User: The target is a GntR family transcriptional regulator from Paenibacillus aquistagni.

Target sequence: MFVPIQVDENSTEPMYAQIENQLRALILSGRVETGTLLPSIREFASQLQCSIITVRRVYQDLENEGLLRTKQGTGTFVAEVEQGEKDQYREKAVEDALRIAVQAALQMKLRKQEFKELVDRVIQENWSDEGGGER

Starting nanobody, numbered sequentially: QVQLQESGGGLVQPGGSLRLSCIASGRTSRIQLMGWFRQVPGKERTFVSGIDLEIGYTYYVNSVKGRFTISRDRAKNTVYLQMNSLKPEDTAVYYCAAQETGSSDPYWGQGTQVTVSS

Folding the sequences together gives this model.
Amino acid sequence: MFVPIQVDENSTEPMYAQIENQLRALILSGRVETGTLLPSIREFASQLQCSIITVRRVYQDLENEGLLRTKQGTGTFVAEVEQGEKDQYREKAVEDALRIAVQAALQMKLRKQEFKELVDRVIQENWSDEGGGER
Amino acid sequence: QVQLQESGGGLVQPGGSLRLSCIASGRTSRIQLMGWFRQVPGKERTFVSGIDLEIGYTYYVNSVKGRFTISRDRAKNTVYLQMNSLKPEDTAVYYCAAQETGSSDPYWGQGTQVTVSS
Repeated sequence: MFVPIQVDENSTEPMYAQIENQLRALILSGRVETGTLLPSIREFASQLQCSIITVRRVYQDLENEGLLRTKQGTGTFVAEVEQGEKDQYREKAVEDALRIAVQAALQMKLRKQEFKELVDRVIQENWSDEGGGER
Repeated sequence: QVQLQESGGGLVQPGGSLRLSCIASGRTSRIQLMGWFRQVPGKERTFVSGIDLEIGYTYYVNSVKGRFTISRDRAKNTVYLQMNSLKPEDTAVYYCAAQETGSSDPYWGQGTQVTVSS
């Protein structure tokens, strides 16, 4: 398995924190589902080109937070997380992105109506509702 | 069931370029990630690059950043790996991988040989 995480060696954020925060977001957003078996510590360290110690810390921290669970002989997998926690995280993440977009619009001196029209256009260009189930 | 077909491998001189293609067929609607791994005989398969098919984010092992570019063509269910500034160290069999949402085991292609030699 490979996990969609990108490490920035030039960041001021410690490497374990970068990995940990991205993995937490993937779990809470549902992009890495409950029960998914994660890579071994060695495999994940190889993918990210970081130390085994770094990955071990990430797995331990997330397990202590209840997001991961380790089964001896099987490995580390995504634990079941309460749906309310996932929903709250998803809403917060989208809201934070919207605040950034509003701030950018204010910096560029867009009028409120101009911004709304831009948002509607971006939605129309990118949003596809295929019906039925949850995405 | 997902089937992956790679193409575009070959022999090239150092500094040259190749473009690998991977066409996915079958039940592709649940595929979340696609990417490339490579393997040198006698060693384990290692990650090269990946792309998230829903949001388009790309991921690279550090040794290929700036030289390799992964991309996709949604209409053709195809993922590409543009490999520039090739080095002898890039010589390997390159495998396409596809990973479904919630799965820990990717589907694998048959592999395509890339050889960088003067």

Every structure and binding outcome here is computed, and none is measured in an experiment.

The first variant has Y59R in the binder's CDR2, where the tyrosine rests against target P4, I5 and Q6. What happens?

Reply: Computed binding goes down, and the variant has no reliable pose. A flexible, charged arginine probably replaces the ring poorly along this largely nonpolar loop. The starting design remains the incumbent.

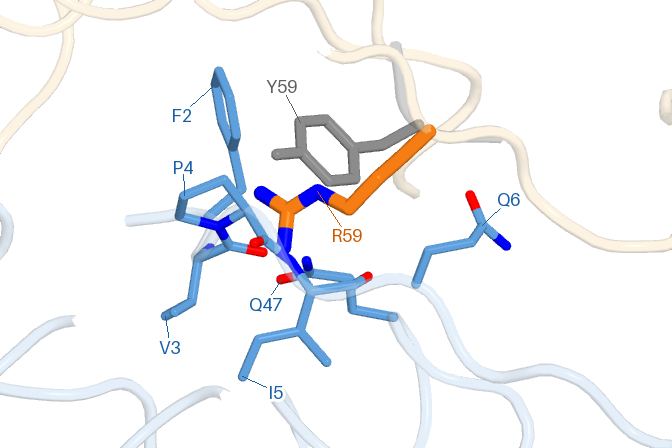
Y59R is overlaid on the earlier pose near target F2 to Q6 and Q47, with the old side chain gray, the new one orange and target residues blue. In every panel, a dashed line is a polar contact in that particular model; the discussion ignores those that don't recur across predictions.

User: What about T58A next door, where the threonine only grazes target Q6?

Reply: Computed binding goes up sharply, making this the incumbent. A58 has no lasting contact, but the pose shifts: binder A97 now meets target F2, and binder P106 meets target M1 and F2. The benefit seems indirect, perhaps because a smaller side chain lets the nanobody settle differently.

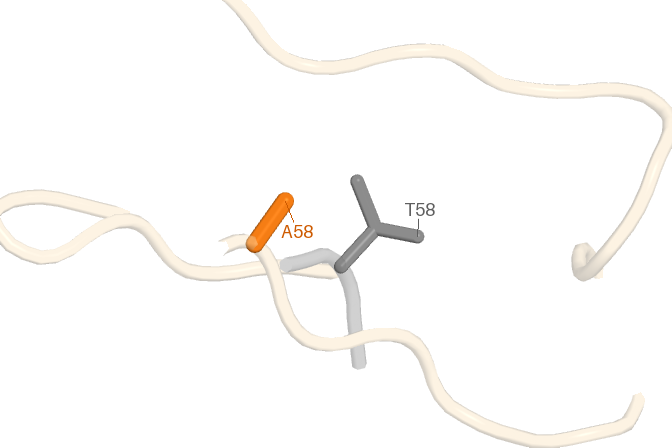
T58A is shown with no target residue near enough to draw.

User: In CDR3, A98 makes only slight contact with target F2. How does A98T fare?

Reply: It sends computed binding far down, and no dependable pose emerges. The branched threonine may crowd the base of CDR3.

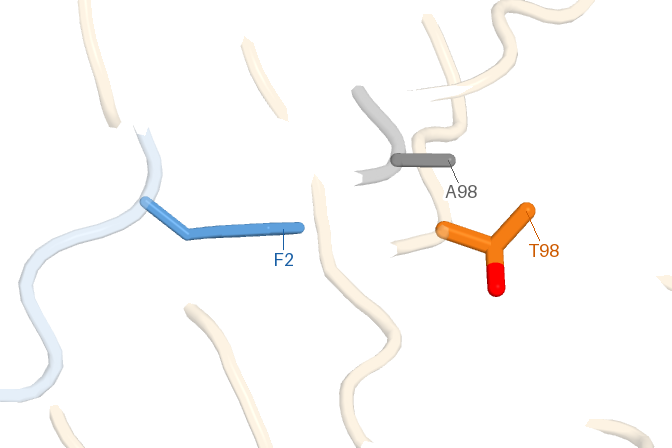
A98T is shown beside target F2.

User: D52 in CDR2 forms a salt bridge with target R31. What does D52Y do?

Reply: Computed binding goes down steeply, leaving the placement uncertain. Tyrosine adds bulk and removes the negative charge that pairs with the arginine, and either could be costly.

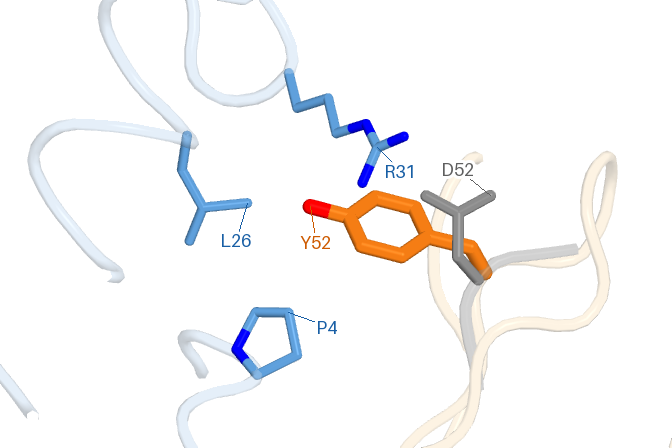
D52Y appears with target P4, L26 and R31.

User: Suppose E54D and Y59N come together in CDR2. E54 also pairs with target R31, and Y59 lies on target P4.

Reply: With both, computed binding goes a long way down and the pose is unresolved. The shorter acid may not reach the arginine, and asparagine offers little nonpolar surface, but their effects can't be separated.

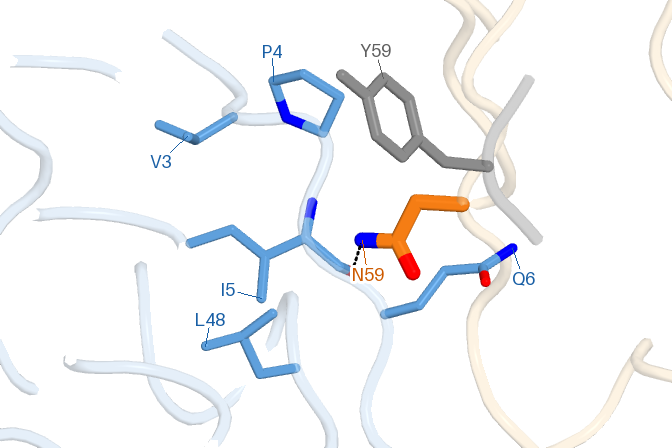
Y59N is shown near target V3 to Q6 and L48.

User: And M34W in CDR1, where the methionine hardly reaches target F2?

Reply: Computed binding goes down heavily, with no trustworthy pose. This position usually points into a nanobody's core, so tryptophan may distort the surface facing the target.

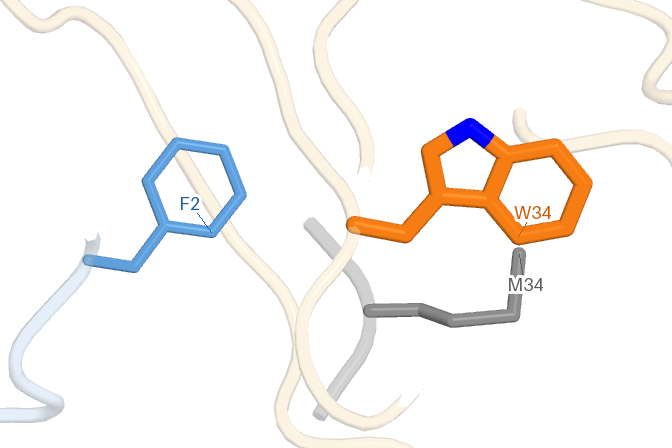
M34W is drawn with target F2.

User: Next are Y57F in CDR2 and S103V in CDR3. Y57 has no persistent contact, and S103 just brushes target M1 and T36.

Reply: Computed binding goes up, and the incumbent takes on both changes. F57 lies against target P4, while V103 makes no stable contact. Binder Y59 gains target F2, binder S104 gains a hydrogen bond to the backbone of target L37, and binder P106 loses target M1. A less polar ring plausibly suits the proline, though neither change can be credited alone.

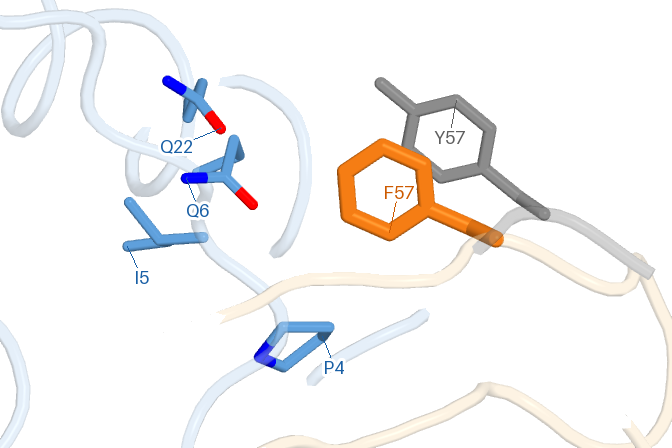
Y57F is shown with target P4, I5, Q6 and Q22.

User: What of D52H with Y59M? D52 pairs with target R31, and Y59 now runs along the target from F2 to Q6.

Reply: The pair drives computed binding far down, and no convincing pose remains. Losing the acid, the flat ring or both could explain it.

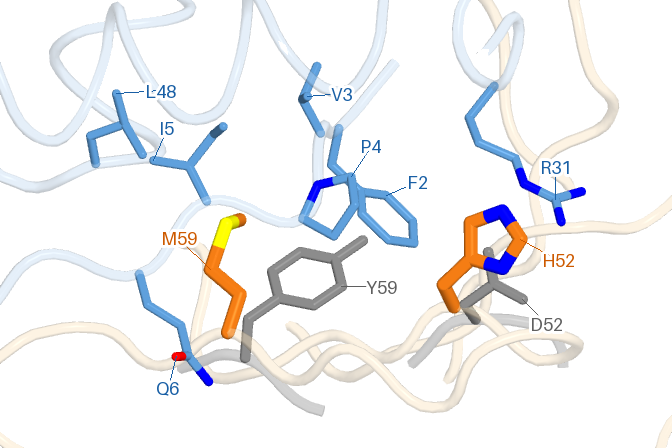
Y59M and D52H appear with target F2 to Q6, R31 and L48.

User: G35 in CDR1 scarcely touches target F2. How about G35L?

Reply: Computed binding goes down sharply. L35 does contact target F2, and binder K65 gains a hydrogen bond to the backbone of target V7. However, binder F37, F57 and Y59 lose target F2, P4 and V3, respectively. Leucine probably intrudes on the space that glycine leaves for the target's phenylalanine.

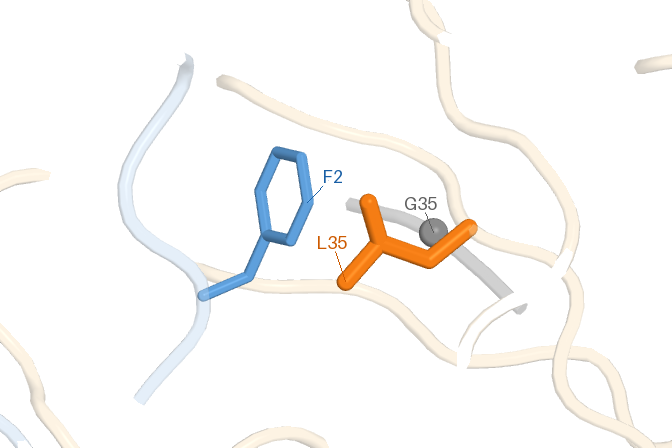
G35L is drawn beside target F2.

User: L33, also in CDR1, sits against target F2 and P4. What comes of L33V?

Reply: Computed binding holds about steady, so the incumbent stays. V33 keeps target F2 but not P4. Binder Y59 trades its packing against target F2 for a hydrogen bond to that residue's backbone, and binder S104 stops packing against target M1. A smaller hydrophobic residue appears adequate.

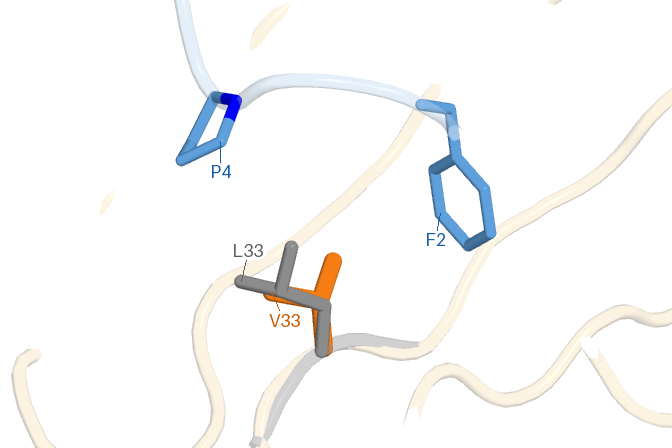
L33V is shown with target F2 and P4.

User: S104 in CDR3 touches target M1 and L37 and hydrogen bonds to the backbone of each. What follows from S104F?

Reply: Computed binding goes down by a wide margin, without a settled pose. Phenylalanine lacks serine's hydroxyl and is probably too large for such a close approach to the target's backbone.

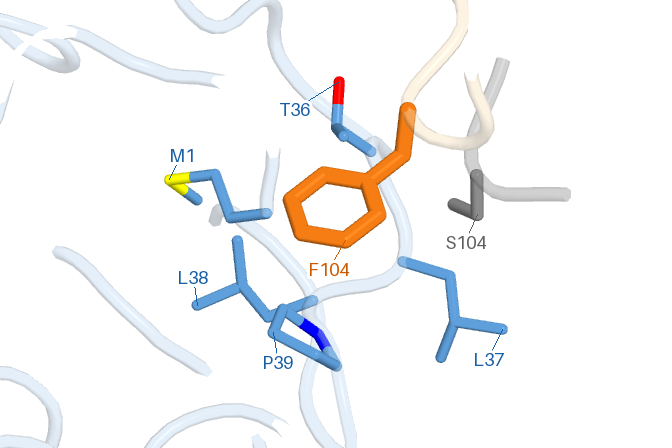
S104F appears with target M1 and T36 to P39.

User: Now take G35E with Y59F. The glycine grazes target F2, and the tyrosine spans target F2 to Q6.

Reply: Here computed binding goes far down, and the pose is uncertain. Burying a charge beside target F2 could be costly, but this variant alone can't assign the loss to either change.

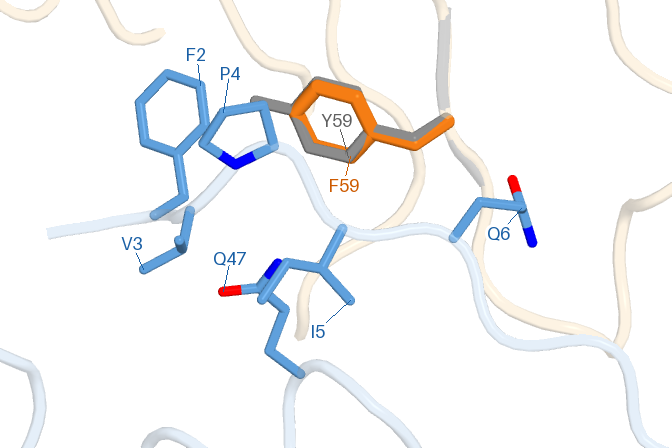
Y59F is overlaid on the earlier pose near target F2 to Q6 and Q47.

User: What happens with D52E, at the salt bridge to target R31?

Reply: Computed binding is essentially unchanged, and the incumbent keeps D52. E52 preserves the bridge and reaches target P4, while binder E54 loses its own bridge to target R31 and binder Y59 loses target F2. Either acid seems to serve, with gains and losses roughly cancelling.

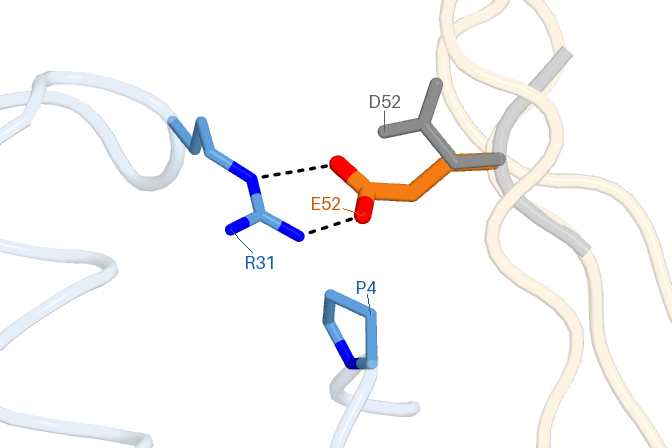
D52E is drawn with target P4 and R31.

User: And Y59H, replacing the tyrosine that lies along target F2 to Q6?

Reply: It leaves computed binding about level and is not carried forward. H59 stays against target P4, I5 and Q6 and hydrogen bonds to the backbone of target V3. That bond may make up for the smaller ring no longer reaching target F2.

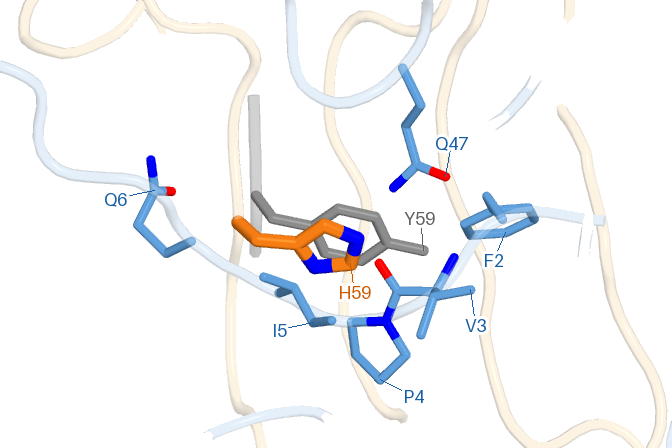
Y59H is shown with target F2 to Q6 and Q47.

User: How does Y59F do alone, against that same stretch of the target?

Reply: Computed binding goes up, giving a new incumbent. F59 contacts target F2, V3, P4 and Q6, though no longer I5. The contacts don't explain the gain, but a ring without a hydroxyl may be easier to bury. This also points to G35E as the cause of the earlier pair's loss.

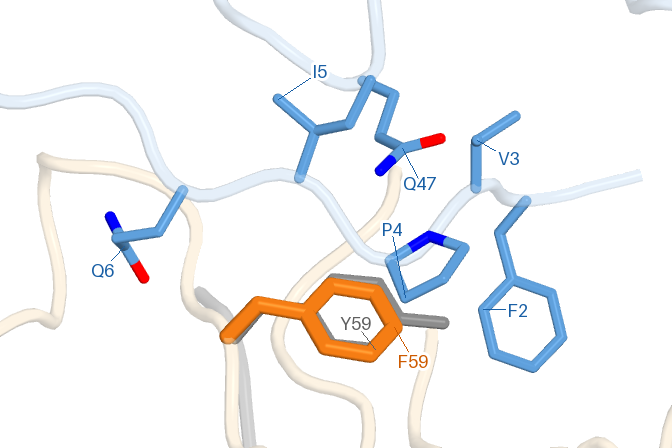
Y59F appears with target F2 to Q6 and Q47.

User: What about G35F, at the glycine that lightly touches target F2?

Reply: Down goes computed binding, and steeply, with no reliable pose. As with leucine and glutamate, the added side chain probably competes with target F2 for room.

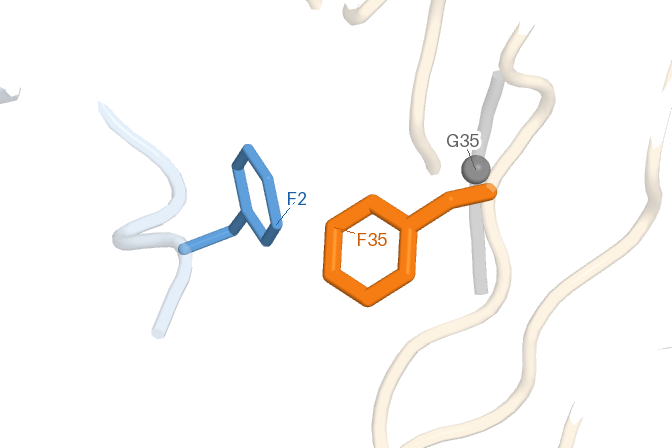
G35F is shown next to target F2.

User: What does M34W do on the current incumbent, where M34 still only skims target F2?

Reply: Computed binding goes down, though less drastically than before. W34 also just skims target F2, while binder F57 gains target I5 and binder A97 loses target F2. Extra bulk in the core may again be disturbing nearby residues.

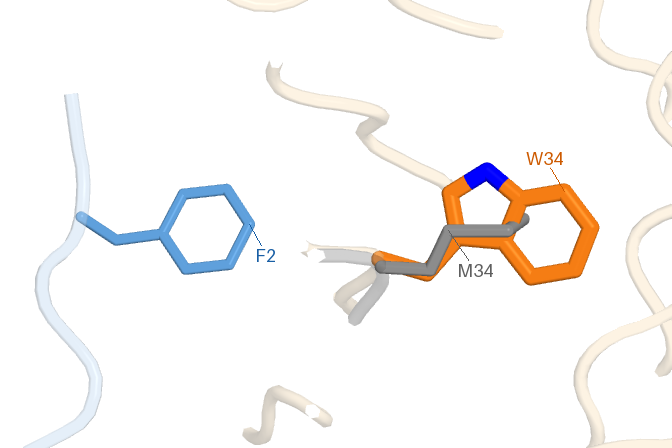
M34W is shown near target F2.

User: Consider F57L with F59Y. F57 rests on target P4, and F59 on target F2, V3, P4 and Q6.

Reply: Together they take computed binding far down. L57 has no lasting contact, and Y59 keeps only target P4 and Q6. The two phenylalanines likely cover this loop better, though the loss can't be divided between the changes.

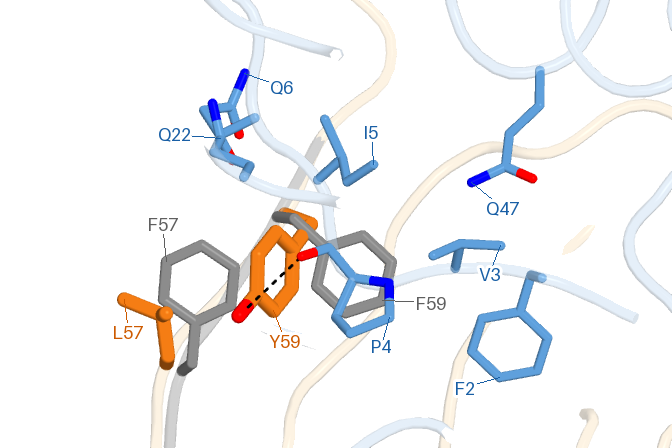
F59Y and F57L appear with target F2 to Q6, Q22 and Q47.

User: Which design is best overall, and what does this target want from a binder?

Reply: The incumbent with Y57F, T58A, Y59F and S103V is best. Its computed binding is far above the start's, and its interface is confidently predicted.

Final sequence: QVQLQESGGGLVQPGGSLRLSCIASGRTSRIQLMGWFRQVPGKERTFVSGIDLEIGFAFYVNSVKGRFTISRDRAKNTVYLQMNSLKPEDTAVYYCAAQETGVSDPYWGQGTQVTVSS

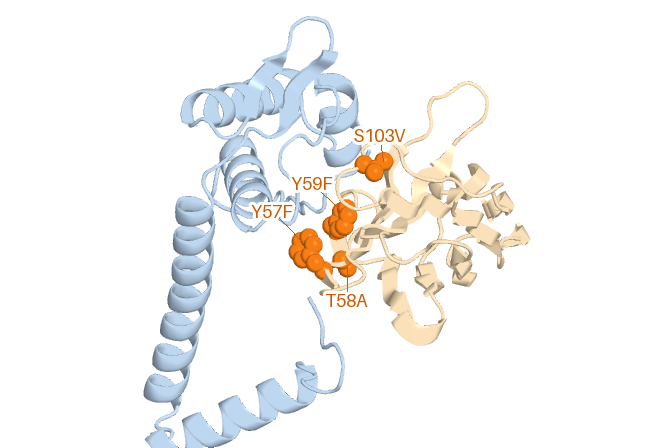
The final complex shows the target in pale blue and the binder in pale orange, with side chains that differ from the start as orange spheres.

The predictions favor a nonpolar cradle for the target's N-terminal loop. Binder L33, F37, F47, F59, A97, Q99 and P106 surround target F2, while binder L33, F57 and F59 cover target P4. Position 59 suits a flat ring, with phenylalanine ahead of tyrosine and histidine. Position 33 tolerates valine, and alanine is preferred to threonine at 58.

Around this cradle, the predictions favor an acid at binder position 52 for target R31 and a small serine at 104 against the backbone of target M1 and L37. Binder Q32, Y60, N62 and R74 add modelled polar links to target R31, Q6, E9 and E134, respectively, although no variant probes them.

They disfavor arginine at binder position 59, loss of the acid at 52, and added bulk at M34, G35, A98 or S104. Above all, they favor keeping G35, which appears to leave room for target F2.